# Fitting a two-helix minibinder to a DUF4157 domain

How can one small protein cover exposed nonpolar side chains, pair with the backbone of loops and complement a cluster of arginines? This site on a DUF4157 domain-containing protein from Pseudomonadota presents all three.

Target sequence: MKPGQRRGLTPGEITLGRSVFGDEMVWRKIRIHQASALGFGAMVPLGRTIIFSKWRAAHDFAAAPIWDQGWFVHELTHVWQAARGVVLAGAKLGALGKAAYAYEPNRPKLSAYNIERQAEIVRHLFLARADAPEQGAPSKDWLEKTWASR

Starting binder sequence: GEERRREIAELRRQLEDLVTTNEELVEEFKRQRPASEDDRREDRRIIAALRLQVRLLREALRRLP

Modelled complex:
């Protein structure tokens, strides 16, 4: 992809996303936009568009290494949150200035975590299901139960 | 102490960077030529969301010590 380019999800990316989120999102409407203004990383400003920097964008995340697939799942979680009515702008501000991605597995419900920690929980779940658990992440059993609590 | 001042300075920098990035993204999306009305509506909502984020970020900056 080039800066300013926009695409829909590939069939492989839809399959990957469905493995986590099922039919909770309208997969054909999700767009990936590579932005020159975004220096590093990715974001979902609202709804169904995922914005990636050139350093994170891929032609097909389903063909990327497992760790990049995990970060794609992280961003898809933000699309999922928006689909459920979360106002991402306000919620993201609440996550700033903390170890926003680190969490303690001490709450029974996914909704008890801020939006970035929720996305990390779902990324950790994806990796655990793929037999590539992230070092230091909670057990697959905890991750499955927490995801089920949604 | 010194650890706390460093943490506040880093948070200020992060907030300032986010304001700049969101403002630049607004301009980028204003220049998009979406192929469908559905995508055009989504882009307008994205611009509004980015502008809301800028407002909230600036409020957070004003509240820093």
């Amino acid at each position: 992809m080039k800066p300013g380019q926009r695409r829909g999800l590939t069939p492989g990316e839809i399959t990957l996303g469905r493995s986590v989120f099922g039919d909770e999102m309208v997969w054909r409407k999700i767009r990936i936009h590579q932005a020159s203004a975004l220096g590093f990383g990715a974001m979902v400003p609202l709804g169904r568009t995922i914005i990636f920097s050139k350093w994170r964008a891929a032609h097909d995340f389903a063909a990327a290494p497992i760790w990049d697939q995990g970060w794609f799942v992280h961003e898809l979680t933000h699309v999922w949150q928006a689909a459920r009515g979360v106002v991402l702008a306000g919620a993201k501000l609440g996550a700033l200035g903390k170890a926003a991605y680190a969490y303690e597995p001490n709450r029974p419900k996914l909704s008890a975590y801020n939006i970035e920690r929720q996305a990390e929980i779902v990324r950790h779940l994806f990796l655990a299901r793929a037999d590539a658990p992230e070092q230091g992440a909670p057990s697959k059993d905890w991750l499955e139960k927490t995801w089920a609590s949604r | 102490g010194e650890e706390r001042r460093r943490e506040i300075a880093e948070l200020r920098r992060q907030l300032e960077d986010l304001v700049t990035t969101n403002e630049e993204l607004v301009e980028e999306f204003k220049r998009q030529r979406p192929a469908s009305e559905d995508d055009r509506r989504e882009d307008r909502r994205i611009i509004a969301a980015l502008r809301l984020q800028v407002r909230l970020l600036r409020e957070a900056l004003r509240r820093l010590p």

Every structure and effect described here is computed by a model rather than measured. Each round makes replacements in the current lead, the best design up to that point. Target residues are always identified as such, and all others belong to the binder.

## Helix 1 and the loop it faces

Does the combination of L25F, E28N and L52E damage the interface?

Yes, predicted binding suffers badly. In the starting design, L25 rests against target A37 and I51, E28 hydrogen-bonds to target H33, and L52 on helix 2 has no lasting partner. The variant cannot be placed reliably on the target, so contacts cannot show which replacement is responsible.

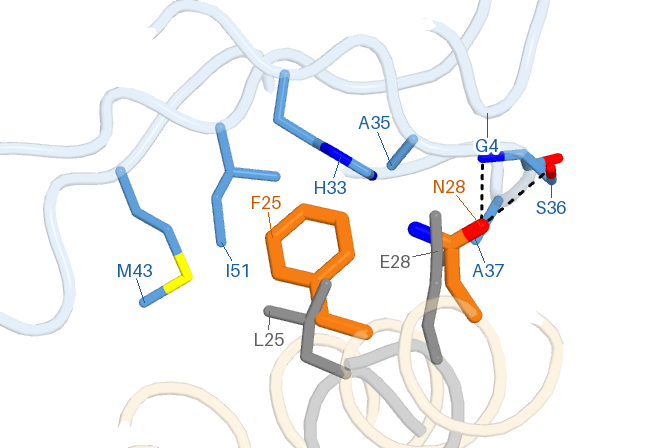
L25F and E28N near target H33, A37 and I51, with old side chains in gray, new ones in orange and target residues in blue. Here and below, any dashes link polar atoms that lie close in one sampled model; a bond that most other predictions lack is treated as absent in the text.

What happens to binding if we go with T21I?

Predicted binding is roughly unchanged. T21 lies against target L38, whereas isoleucine only grazes it. The extra nonpolar surface seems to find little to cover, and the starting design remains the current lead.

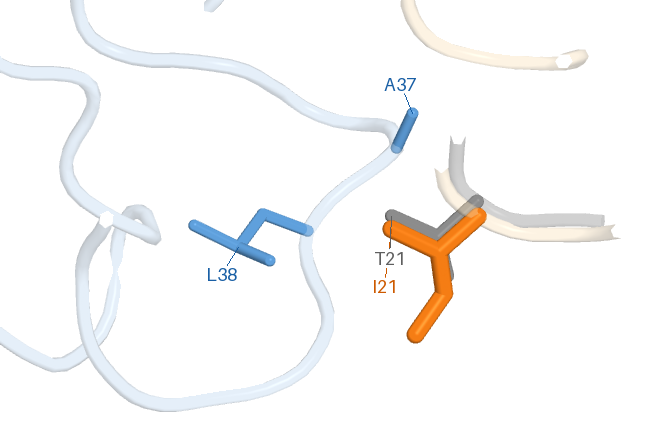
T21I beside target A37 and L38.

I need a binder at least as good as the current lead. Does T21I with E59R clear that bar?

Yes, it is predicted to be about equal, though it is not adopted. I21 only brushes target A37 and L38. Position 59 on helix 2 has no steady partner with either charge, which may be why the reversal passes unnoticed.

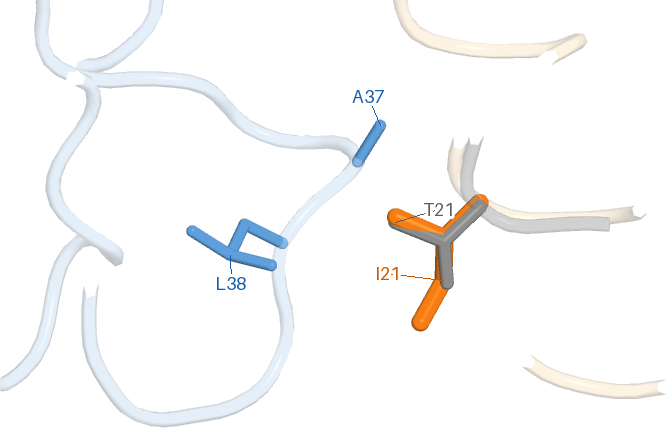
T21I in this double variant, with target A37 and L38.

Would E24D, E28D and F29I together harm the interface?

Yes, binding is expected to suffer. Position 24 skims target A37 either way. The shorter D28 gives up target H33 and A35 for a hydrogen bond to the backbone of target S36. F29 lies against target H33 and I51, but I29 keeps only a faint touch on the histidine. D39 also loses its salt bridge to target R31, so the cost may be spread across the interface.

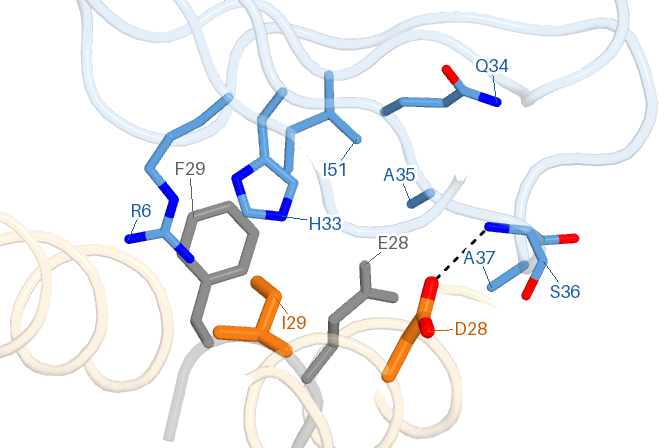
E28D and F29I around target H33, A35, S36 and I51.

How does binding respond to F29T with L57A?

It is predicted to improve, and this variant becomes the current lead. T29 leaves target H33 and I51, while A57 on helix 2 scarcely reaches target L93, which the leucine covers. Those losses do not explain a gain. Elsewhere, however, Q14 gains a hydrogen bond to the backbone of target G97, L25 meets target L38 and E28 meets target S36. The smaller side chains may together let the binder settle differently.

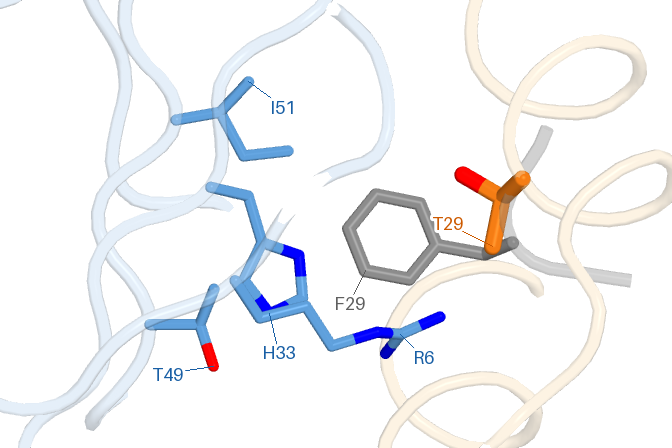
F29T with target R6, H33, T49 and I51.

## Helix 2 and the connecting loop

Is Q53I at least as good as the current lead?

No, it falls short in the prediction. Q53 on helix 2 sits against target A89 and L93 and hydrogen-bonds to that alanine's backbone. Isoleucine keeps only the nonpolar contact with target A89. It has no side-chain donor, so losing the hydrogen bond is a plausible cost.

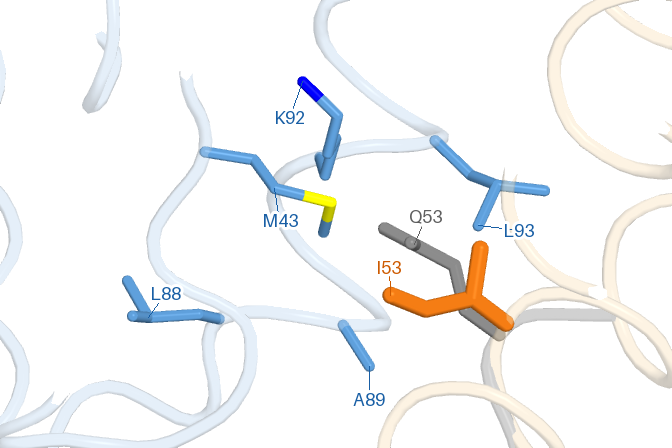
Q53I near target A89, K92 and L93.

Does pairing L15K with R45F damage the interface?

Yes, modelled binding suffers greatly. Position 45 on helix 2 contacts target L46 with either side chain. On helix 1, K15 keeps little of the leucine's contact with target L96, and L11 loses that partner too. A charged group probably suits this nonpolar patch poorly, although its effect cannot be separated from that of R45F.

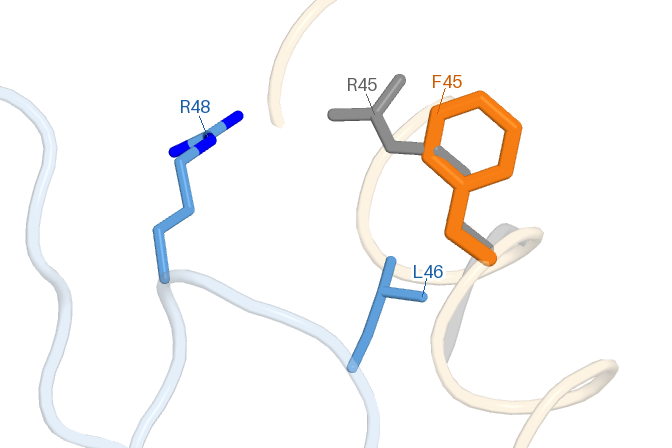
R45F beside target L46 and R48.

What happens if we combine T21I, Q32N and R51E?

Predicted binding improves, and all three pass into the current lead. Their own contacts explain little: position 21 stays at the fringe of target L38, N32 in the loop trades firmer contact with target G4 for light touches on target G4 and R6, and position 51 still has no partner. The benefit may be indirect, since L25 now reaches target M43, I46 reaches target L46 and A49 reaches target P45.

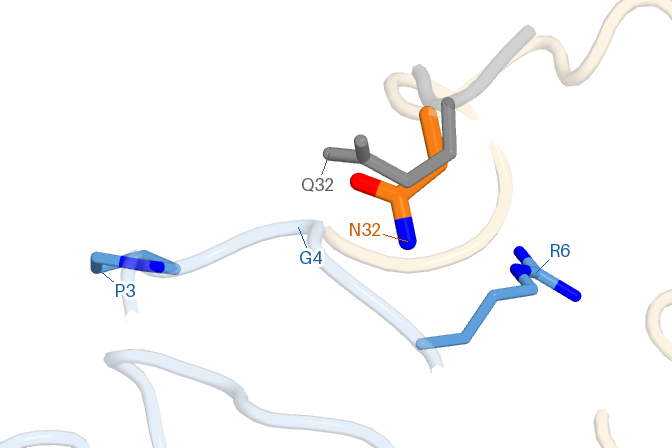
Q32N near target P3, G4 and R6.

Does D43Y measure up to the current lead?

No, it is predicted to fall far short. D43 on helix 2 forms a salt bridge with target R6. Tyrosine leans on target R6 and H33 and hydrogen-bonds to the histidine, but it lacks the negative charge. L25 also loses target M43, and Q53 loses its backbone hydrogen bond. The compact charge pair appears to be worth more than the ring's new contacts.

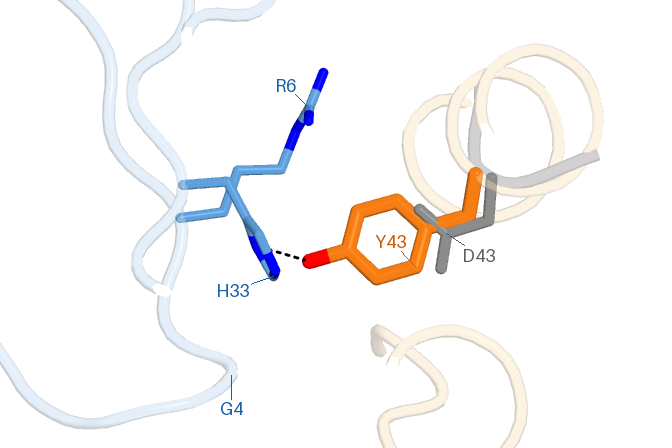
D43Y with target G4, R6 and H33.

## Contacts along both helices

Would L25Y, E28S and A49W hurt the interface?

Yes, predicted binding suffers severely. In the current lead, L25 nestles among target A37, L38 and M43, E28 hydrogen-bonds to target S36 and A37, and A49 fits against target P45 and L46. The variant has no dependable placement. Crowding by the rings and the short reach of serine are both possible causes.

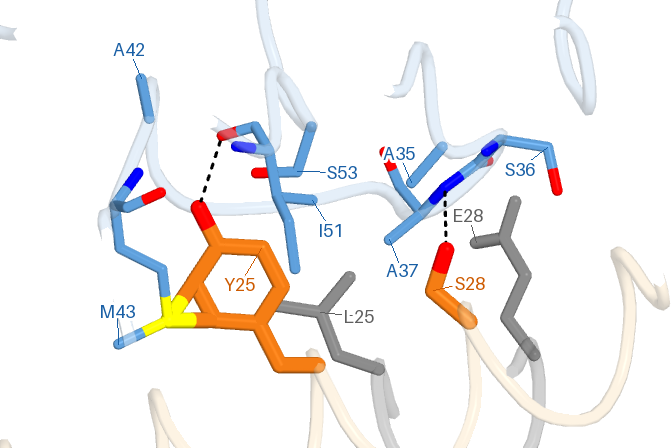
L25Y and E28S around target S36, A37, M43 and I51.

What do L11W, R45L and L56F do to binding?

It gets weaker in the model. W11 loses the leucine's contact with target L96. L45 keeps target L46 and removes a positive charge near target R48, while F56 adds target G90 to existing contacts with target A89 and L93. Those apparent gains may be outweighed by the loss at position 11 and by I46 parting from target P45 and L46.

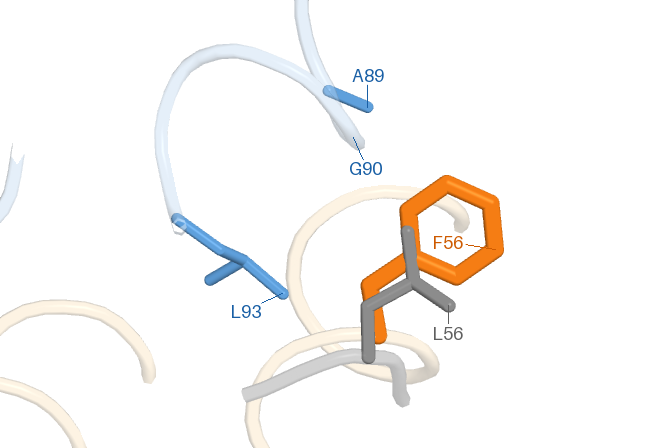
L56F beside target A89, G90 and L93.

Can a variant with E28I, P34Q and L52I match the current lead?

No, its predicted binding is far poorer. Before the change, P34 rests on target R6, L52 on target A89, and E28 hydrogen-bonds to target S36 and A37. An isoleucine side chain cannot make those bonds, which may matter, but the modelled complex is too uncertain to reveal new contacts.

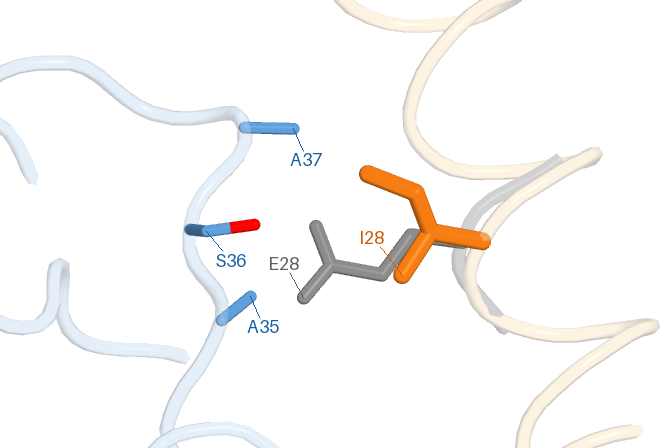
E28I, laid onto the earlier design's pose, with target A35, S36 and A37.

Do E42D, D43A and L50V weaken the interface?

Yes, binding is expected to suffer heavily. A43 gives up the salt bridge to target R6, and D42 takes it over, dropping the glutamate's hydrogen bond to target T49. L50 covers target M43 and P45, whereas the shorter valine hardly reaches the proline. Relocating the charge pair apparently cannot offset the combined losses.

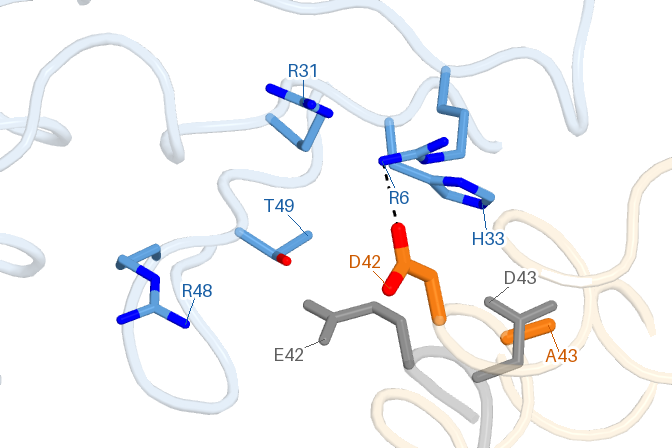
E42D and D43A among target R6, R31, R48 and T49.

## The target's serine-bearing loop and neighbouring nonpolar patch

What happens to binding with E28H?

It improves in the prediction, and H28 joins the current lead. Histidine keeps the contact with target A35 and the hydrogen bonds to the side chain and backbone of target S36. It loses the bond to target A37 but adds contact with target L38. Nearby, I21 now lies against target G39 and F40, and L25 also reaches that phenylalanine. A ring that can both hydrogen-bond and cover nonpolar surface seems to suit this mixed loop.

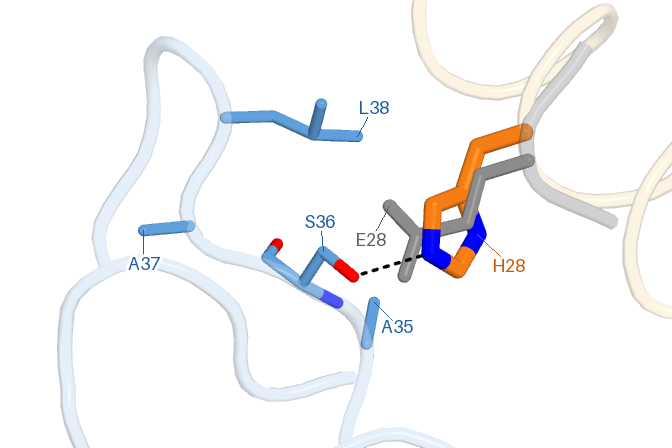
E28H against target A35, S36, A37 and L38.

If the current lead is the bar, does L25I with L50Y clear it?

No, it misses by a wide predicted margin. L25 sits among target L38, F40, M43 and I51, and L50 rests on target P45. No trustworthy arrangement emerges for the variant. Isoleucine's branching near the backbone or tyrosine's bulk could each disturb the fit.

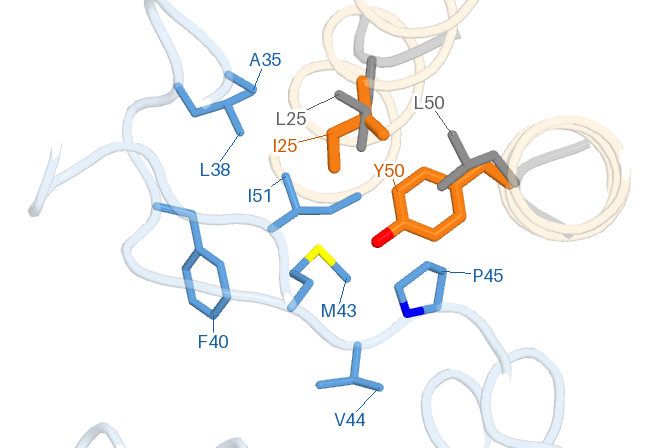
L25I and L50Y with target L38, F40, M43, P45 and I51.

Is the interface harmed by H28N with P34N?

Yes, computed binding drops sharply. N28 only skims target A35, losing the histidine's bonds to target S36, and both I21 and L25 come away from target F40. N34 replaces the proline's packing against target R6 with a hydrogen bond. This and other new polar contacts seem unable to compensate for a looser helix 1.

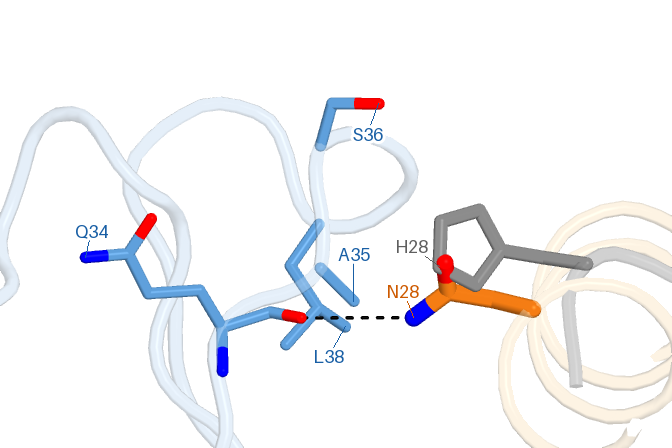
H28N near target Q34, A35, S36 and L38.

What if we go with L50F alone?

Predicted binding gets much weaker. Phenylalanine keeps target P45 and adds target M43, while D38 and D39 gain salt bridges to target R48. On the other helix, however, H28 loses its hydrogen bonds to target S36 and its contact with target L38. The larger ring may shift the binder, buying local contact at a greater cost elsewhere.

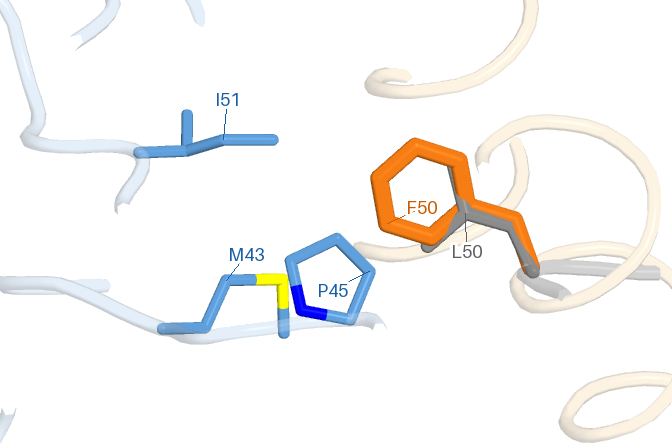
L50F beside target M43, P45 and I51.

Does E24F with L50A do at least as well as the current lead?

No, it is predicted to do far worse. E24 only brushes target L38 and G39, while L50 lies on target P45. Alanine may leave a gap over that proline, but the variant cannot be positioned with confidence, and F24 may share the blame.

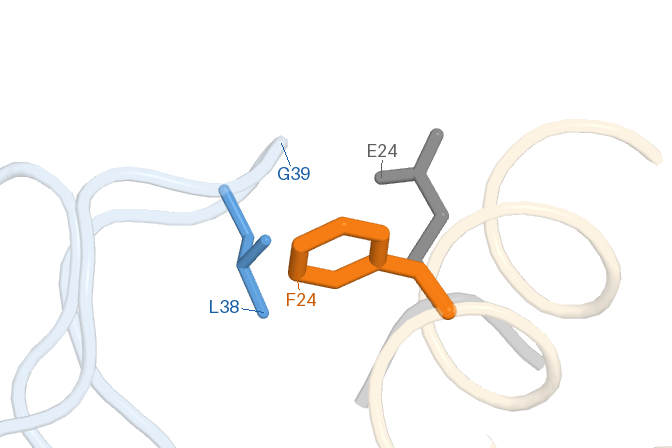
E24F, laid onto the earlier design's pose, with target L38 and G39.

## The interface as a whole

The best design overall carries T21I, E28H, F29T, Q32N, R51E and L57A. It is predicted to bind far better than the start, with a confidently modelled interface.

Its sequence: GEERRREIAELRRQLEDLVTINEELVEHTKRNRPASEDDRREDRRIIAALELQVRLAREALRRLP

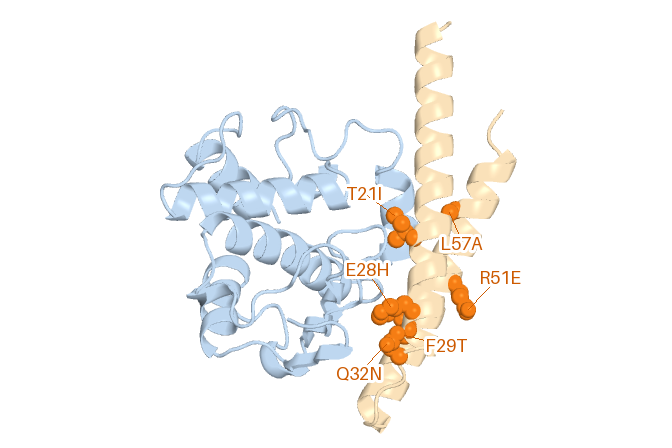
The final complex, with the target in pale blue, the binder in pale orange and side chains that differ from the start as orange spheres.

What does this target want from a binder?

The predictions favor moderately sized nonpolar side chains at the centre: L25 among target L38, F40, M43 and I51, with I46 and L50 over target P45. Farther out, L11 and L15 cover target L96, and L52 and L56 meet target A89. Polar groups are favored where they have specific partners: histidine at 28 for target S36, glutamine at 53 for the backbone of target A89, and aspartate at 43 for target R6. D39 and E42 add salt bridges to target R31 and R48. Smaller residues at 29 and 57 are favored as a pair, despite making less contact.

The predictions argue against isoleucine at 53, tyrosine at 43 and phenylalanine at 50, each tested alone. Other changes at 50, changes to L11, L15 or L25, and short or purely nonpolar side chains at 28 also fare poorly, though always alongside other replacements. Above all, they favor keeping both helices seated over adding bulk to win a single new contact.